# Ranking antibody variants against a HicB-like antitoxin

A tyrosine on a glutamate-rich helix marks this site, which extends across neighbouring strands and loops. The target is a bacterial protein with a HicB-like antitoxin domain, and the binder is an antibody Fv.

Target sequence: MKNYAVVYEWAGSNYSAYVPDIPGCVACGDTLQETEELIKEAIELYLEVLKEDGKPIPKPSTKVGQVAVMI

Starting design: VH: QVQLVQSGAEVKKPGASVKVSCKGSGYDFSAYILHWVRQAPGQRLEWIGEIIVDKGTAKYNQKFKGRVTLTVDISASTAYMELSSLRSEDTAVYYCARQAVEENGNLDIWGQGTLVTVSS VL: DVVMTQSPLSLPVTPGEPASISCRSSQSVQLSNGDNLLNWYLQKPGQSPQLLIYGASNRASGVPDRFSGSGSGTDFTLKISRVEAEDVGVYYCMQMLQLPRTFGQGTKVEIK

Modelled complex:
Amino acid sequence: MKNYAVVYEWAGSNYSAYVPDIPGCVACGDTLQETEELIKEAIELYLEVLKEDGKPIPKPSTKVGQVAVMI
Amino acid sequence: QVQLVQSGAEVKKPGASVKVSCKGSGYDFSAYILHWVRQAPGQRLEWIGEIIVDKGTAKYNQKFKGRVTLTVDISASTAYMELSSLRSEDTAVYYCARQAVEENGNLDIWGQGTLVTVSS
Amino acid sequence: DVVMTQSPLSLPVTPGEPASISCRSSQSVQLSNGDNLLNWYLQKPGQSPQLLIYGASNRASGVPDRFSGSGSGTDFTLKISRVEAEDVGVYYCMQMLQLPRTFGQGTKVEIK
């Protein structure tokens, strides 16, 4: 089991997601929850094609966090 | 060898439905996302929707307001687009296209297109 | 919807001459990591569209190096350094950042 960091952003009319450690792996959804599900499936599809093609699997090396601040 | 082959041309009356098929060969059909795109005569390409083949999960252009349904039959390596309540402005060539799973979601393989004519 | 606007809509060229096609989006099509979800397609007469450029600037497999893409955010350009007879057809840009996915109007390139 590997954990890839995912970045979600509001793209103006939907959420978009990308995976810092998997270039070109993206997904779009109407809600954050839907986008979370779609990017998981996109990662699985991406990794399946890489394995079939005999290409190396990218290692997860990015971490994302949140910091609470008073402003 | 990787290809998408679509069903033949259709002539329909307003109010009818049409179901266009798209059969993939030469690759693992279930490992990809398929898109449907249409082109009315003299008009730009217009995105209809996309479907994750493995899960059957679809997203649609809201322009069609529930008139379009995308489905798949994985065992037949075939995707379907059904468009209901046809209008004359739905006359177009309908394409299926495969989304590459890498490289920013580009559409790397296209079907030959299916002409749908809606006339009274 | 993100409106994609191409210029020019008609581009007559002499073989061997360069060609340049502009695509402008009504909103940014760039992710926060800098990736542009902008593709270019060529539809030759009587054919389906074929992918030329993905991610604004990357040539698809088998596409000759006379084709190049550039730009970011809202402004993108496709260039053909020396137009050949086989390059005639309609060129489309497409954005993949937002739903619905949208295309430009097309630029018809033809030999004059």

Every structure and outcome here comes from computation, not from measured binding. HC and LC denote the binder's heavy and light chains, numbered sequentially along each chain. Each round alters the working design, the best variant so far.

## HC A31G

Will HC A31G let the binder engage the target more strongly?

Result: No, it is predicted to engage about as strongly, so alanine stays. In CDR-H1, alanine grazes target L45, E48 and V49, while glycine grazes only L45. HC Y32 and V101 also lose their packing against target V49, and HC I52 shifts from target E41 to L38, with no evident net cost.

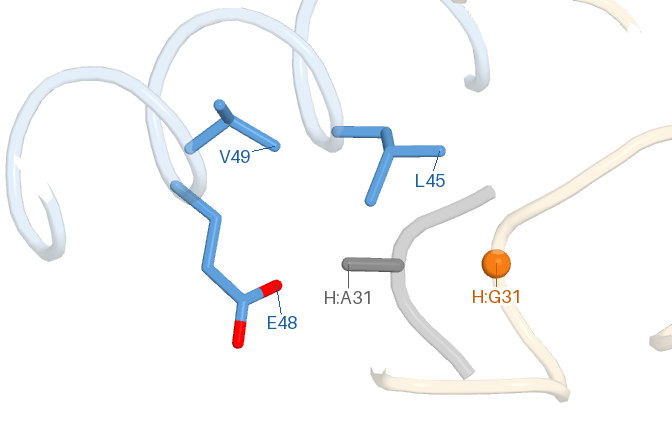
HC A31G, with the old residue gray, the new one orange, and target L45, E48 and V49 blue. Only one of the repeated predictions is pictured each time, with dashes for its possible hydrogen bonds; the description keeps to bonds found in a majority of the models.

## HC D54R

Does HC D54R make this a better binder?

Result: Yes, the prediction says it does, and arginine joins the working design. The CDR-H2 aspartate has no stable partner, whereas arginine forms salt bridges with target E41 and E48. A long, positive side chain probably suits this acidic helix better than a short, negative one. The gain comes despite LC L31 losing contact with target E9.

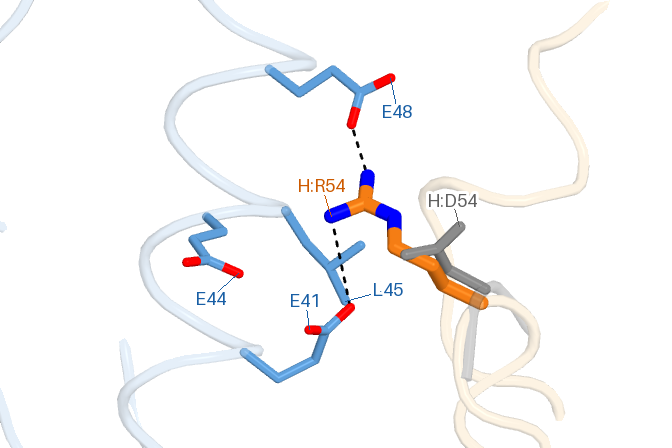
HC D54R beside target E41, E44, L45 and E48.

## LC N33E

How does LC N33E fare against the target, compared with the working design?

Result: It is predicted to fare far worse and is dropped. The CDR-L1 asparagine rests against target Y18, but the variant cannot be placed reliably, so its contacts are unknown. One possible cause is repulsion from target E9, which hydrogen-bonds to the adjacent LC S32.

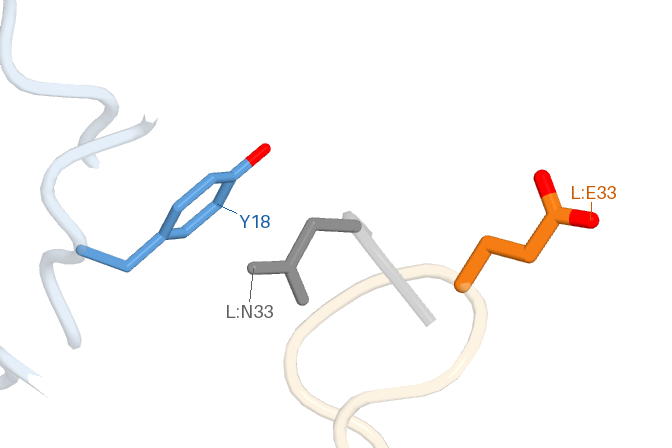
LC N33E, laid onto the earlier design's pose, beside target Y18.

## LC N33M

How does LC N33M affect the thermodynamic favorability of binding?

Result: Computed favorability is about the same, and asparagine stays. Methionine lies against target Y18 as asparagine does, while HC D28 and I33 pick up contacts with target E52 and L45, respectively. With two unlike neutral residues tolerated, charge looks a likelier explanation than size for the glutamate result.

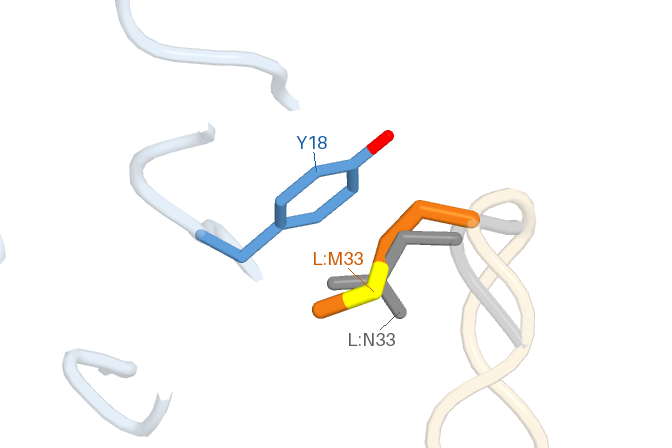
LC N33M beside target Y18.

## HC A31L

What happens to binding if HC A31L is introduced?

Result: Predicted binding increases greatly, and leucine is carried forward. Where alanine only brushes target L45 and E48, leucine sits against E48 and V49. Its longer nonpolar side chain plausibly spans a gap to the helix that both alanine and glycine leave open.

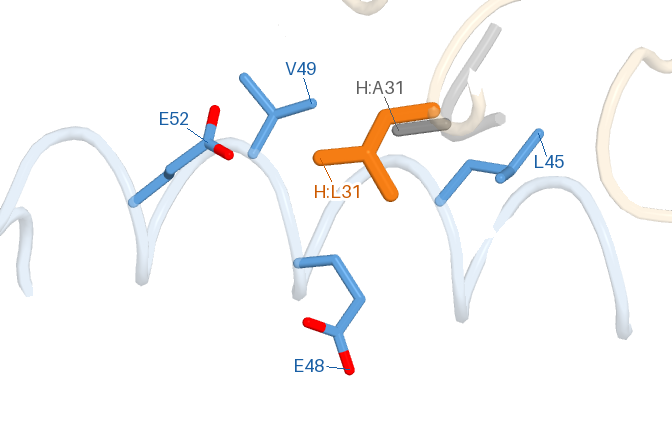
HC A31L with target L45, E48, V49 and E52.

## LC Q98H

Will LC Q98H give the binder a stronger hold on the target?

Result: Yes, the modelled hold is stronger, and histidine is kept. Both CDR-L3 residues lie against target A11, though glutamine's hydrogen bond to that backbone is absent in this model. LC L99 gains packing with target N14 and G29, while LC L97 leaves target A11 and moves its backbone hydrogen bond from S16 to N14. The benefit may come from how the whole loop settles.

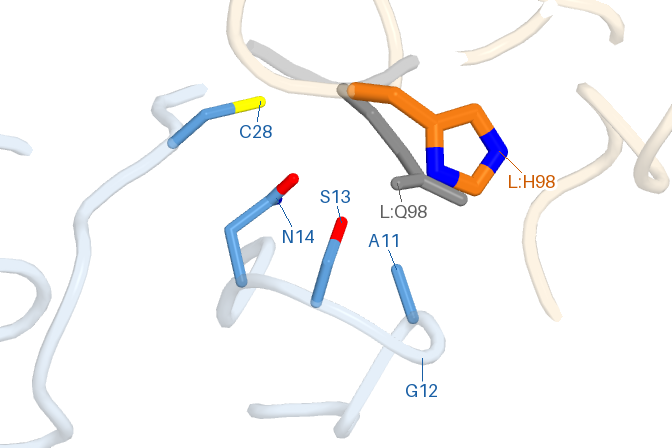
LC Q98H with target A11, G12, S13, N14 and C28.

## HC S30D, HC R54N and LC L31N

Do HC S30D, HC R54N and LC L31N together make a better binder?

Result: No, a far worse one by prediction, and none is kept. HC position 30 skims target L45 either way. HC N54 gives up arginine's salt bridges, here with target E41 and E44, and LC N31 only grazes the target Y18 that leucine leans on. Either loss could matter, and this round cannot separate them.

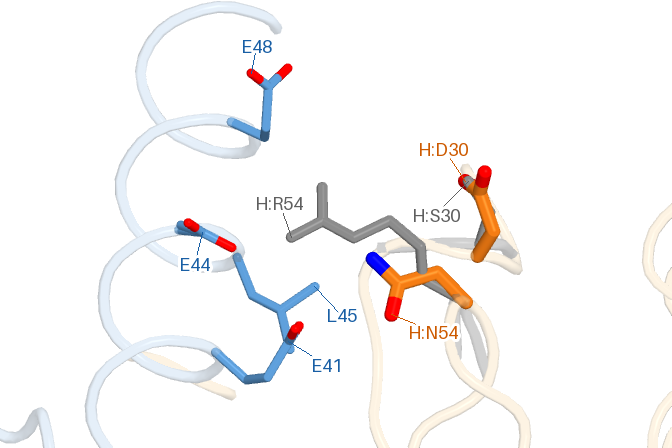
HC R54N and HC S30D with target E41, E44, L45 and E48.

## HC N104G

How does the HC N104G variant compare with the working design?

Result: It is expected to fare about equally and is not adopted in this round. This CDR-H3 position bonds to target G24 backbone to backbone. Glycine preserves that hydrogen bond, which suggests that the asparagine side chain adds little.

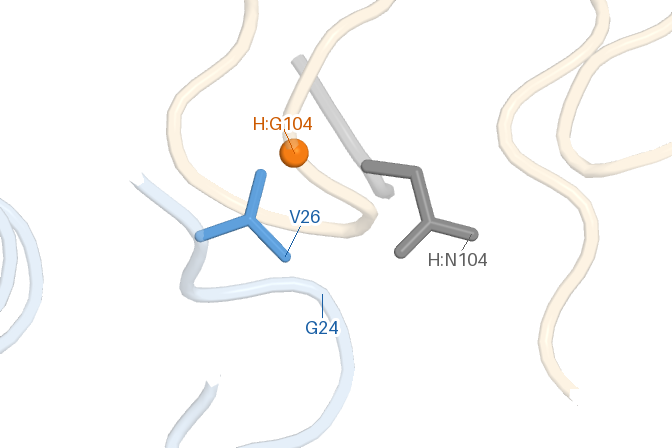
HC N104G near target G24 and V26.

## HC E103D

What does HC E103D do to the favorability of binding?

Result: Predicted favorability is essentially unaffected, so glutamate stays. Both acids make only glancing contact with target G24, so shortening this CDR-H3 side chain probably removes little. HC K59 loses its packing against target E34 without apparent penalty.

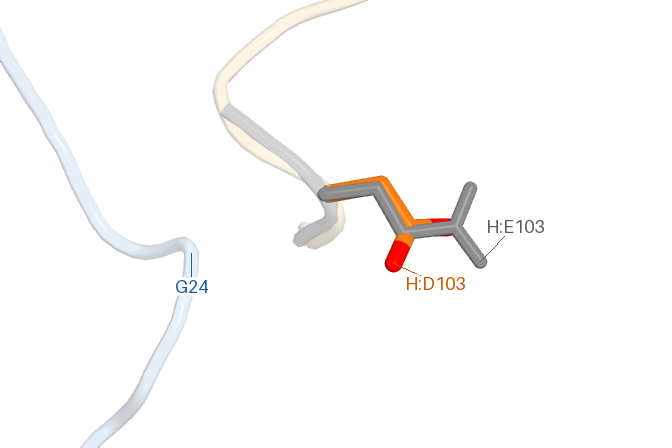
HC E103D near target G24.

## HC S30G

If HC S30G goes in, what happens to binding?

Result: Modelled binding stays put, and serine remains. Both residues sit at the fringe of the interface in CDR-H1, scarcely reaching target L45, so the hydroxyl appears dispensable. HC K59 again loses its packing against target E34.

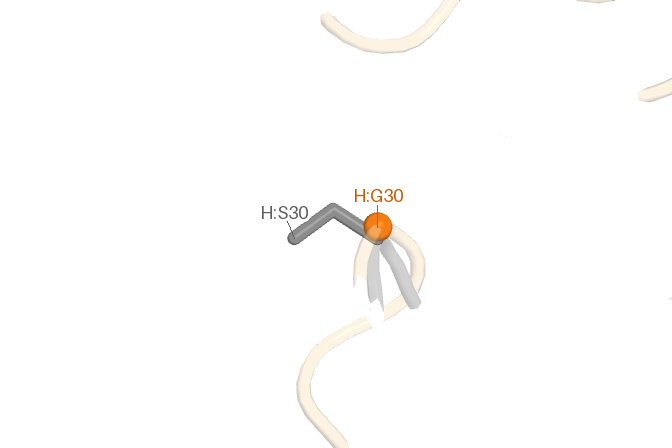
HC S30G, with no target residue close enough to be drawn.

## HC D28T, HC T57Y and HC N104G

Will HC D28T, HC T57Y and HC N104G let the binder engage more strongly?

Result: Yes, stronger engagement is predicted, and all three enter the working design. In CDR-H1, T28 replaces a like-charge encounter with target E52 by a hydrogen bond. In CDR-H2, where threonine has no lasting contact, Y57 hydrogen-bonds to target E34 and rests on L38. HC G104 keeps the backbone bond to target G24. Since that substitution is neutral alone, the gain probably comes from one or both of the others.

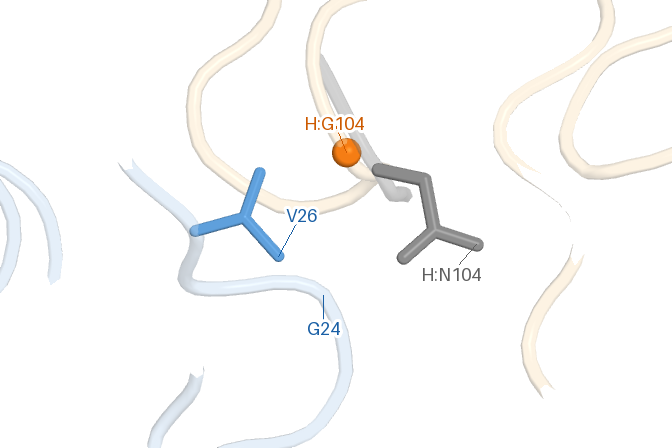
HC N104G, one of the three substitutions, with target G24 and V26.

## HC E102Y, LC L31K and LC L99S

Is the binder better with HC E102Y, LC L31K and LC L99S?

Result: No, it is predicted to be worse, and the set is dropped. HC Y102 lies against target Y46, V49 and L50 and hydrogen-bonds to D53 and the V49 backbone, but forfeits glutamate's salt bridge to target K55. LC K31 retains contact with target Y18 and adds V26. LC S99 keeps its backbone bond to target N14 but loses leucine's packing with N14, C28 and G29, and LC R101 loses target C28 too. The lost packing may outweigh the new contacts, though no single substitution can be blamed.

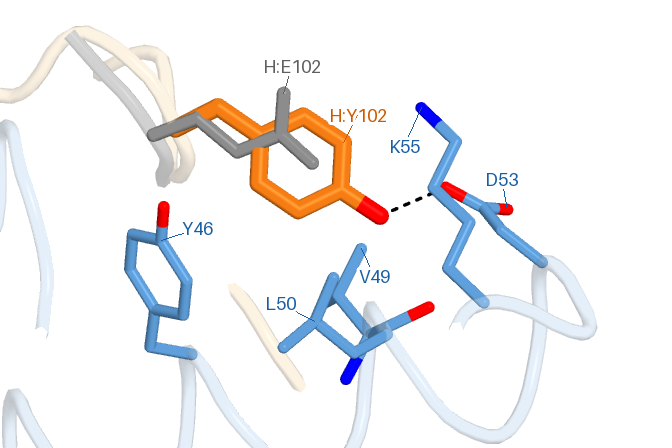
HC E102Y with target Y46, V49, L50, D53 and K55.

## HC V101I

How does HC V101I fare beside the working design?

Result: About equally in the prediction, so valine stays. This CDR-H3 valine already meets target Y46 and V49. Isoleucine extends to target L45, which HC R54 now contacts as well, but covering more of the nonpolar patch brings no clear benefit.

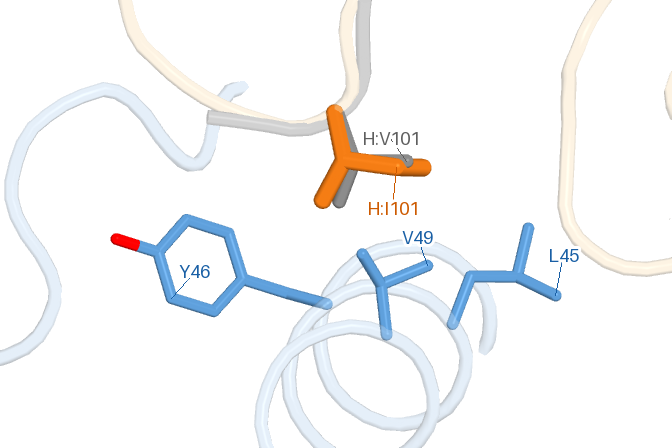
HC V101I with target L45, Y46 and V49.

## HC E102I

How is the favorability of binding affected by HC E102I?

Result: The computed effect is negligible, and glutamate remains. Glutamate touches target Y46 and pairs with target K55, but sits near the like-charged D53. Isoleucine trades both charge interactions for packing across target Y46, V49 and L50, and HC V101 gains target L45. These gains and losses may roughly cancel.

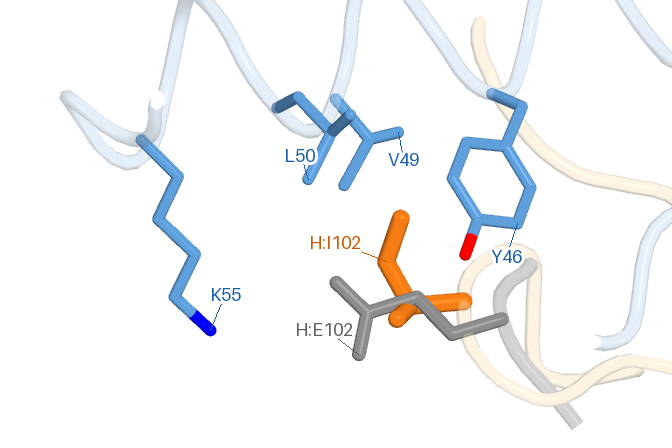
HC E102I with target Y46, V49, L50 and K55.

## LC L99F

What becomes of binding with LC L99F?

Result: Predicted binding holds steady, so leucine stays. Phenylalanine preserves the backbone bond to target N14 and the packing with N14, C28 and G29. Nearby, LC H98 switches its hydrogen bond from target A11 to S13, and LC R101 loses target C28. Either large nonpolar residue seems able to cover this surface.

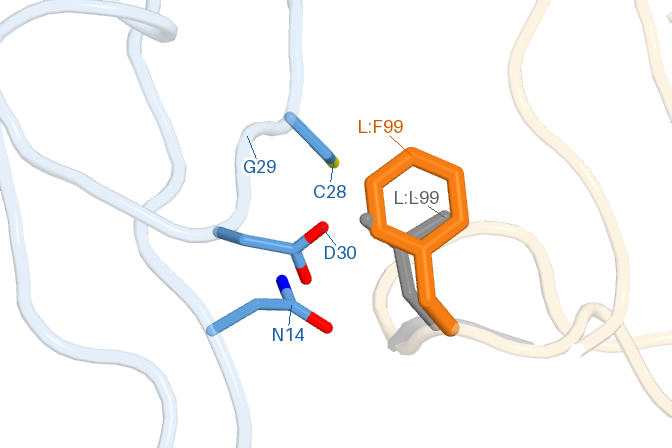
LC L99F with target N14, C28, G29 and D30.

## HC S30D

Will HC S30D alone make the binder engage more strongly?

Result: No, about as strongly in the model, and serine is retained. Aspartate likewise only skims target L45, although HC R54 loses its salt bridge to target E44. This points to HC R54N, LC L31N or both as the likelier cause of the steep drop when they accompany it.

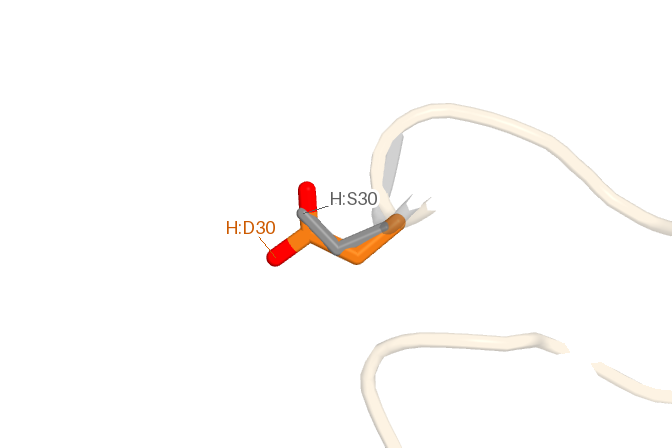
HC S30D, with no target residue near enough to appear.

## HC V101Y

Does HC V101Y yield a better binder?

Result: No, it is predicted to be much the same, and valine remains. Tyrosine meets the same target residues, Y46 and V49. HC R54 gains contact with target L45, and HC E102 no longer sits close to target D53. The position appears to tolerate bulk without rewarding it.

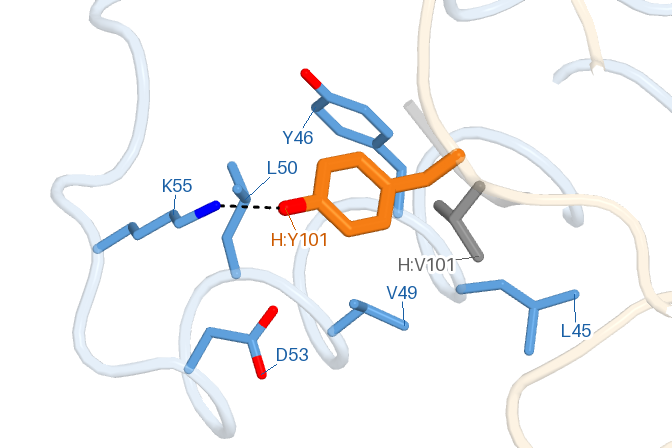
HC V101Y with target L45, Y46, V49, L50, D53 and K55.

## HC K55H

How does HC K55H fare relative to the working design?

Result: It is computed to fare about equally, so lysine stays. Both CDR-H2 residues lie against target E41. Histidine adds a hydrogen bond to it, and HC R54 gains target L45. Giving up a full positive charge beside the acidic helix may offset those additions.

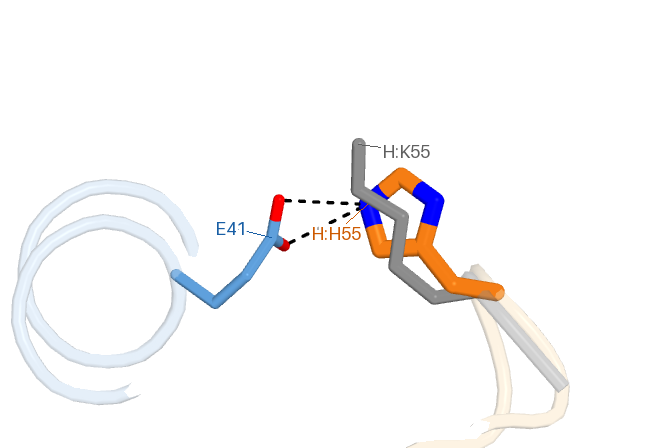
HC K55H beside target E41.

## The overall best design

The best design carries HC D28T, A31L, D54R, T57Y and N104G, together with LC Q98H. It ranks far above the start in predicted binding, and its interface is modelled with confidence.

Final design: VH: QVQLVQSGAEVKKPGASVKVSCKGSGYTFSLYILHWVRQAPGQRLEWIGEIIVRKGYAKYNQKFKGRVTLTVDISASTAYMELSSLRSEDTAVYYCARQAVEEGGNLDIWGQGTLVTVSS VL: DVVMTQSPLSLPVTPGEPASISCRSSQSVQLSNGDNLLNWYLQKPGQSPQLLIYGASNRASGVPDRFSGSGSGTDFTLKISRVEAEDVGVYYCMQMLHLPRTFGQGTKVEIK

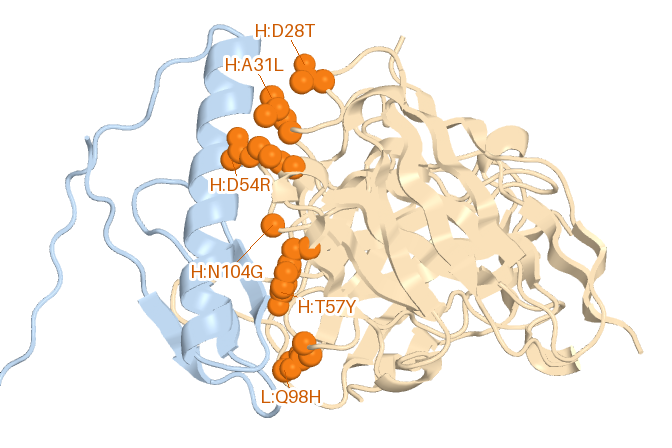
The whole final complex, with the target pale blue, the binder pale orange, and side chains that differ from the start as orange spheres.

## What does this target want from a binder?

Along the acidic helix, the predictions favor positive charges and neutral hydrogen-bonding groups. HC R54 pairs with target E41, E44 and E48, and HC K59 with target E34 and nearby D30. HC T28 and Y57, tested only in combination, bond to target E52 and E34.

On the helix's nonpolar patch, they favor a hydrophobic side chain with leucine's reach at HC 31, against target E48 and V49. Valine suffices at HC 101 beside target Y46, and HC 104 appears to need only its backbone.

Across the strands and loops, they favor histidine at LC 98 against target A11, leucine or phenylalanine at LC 99 over target N14, C28 and G29, and neutral asparagine or methionine at LC 33 beside target Y18. LC L31 and S32 also contact that tyrosine.

The predictions argue against glutamate at LC 33, aspartate at HC 54, and combinations that remove the HC R54 salt bridges or the packing of LC L31 or L99. Extra contacts at positions that are already well packed bring little predicted gain.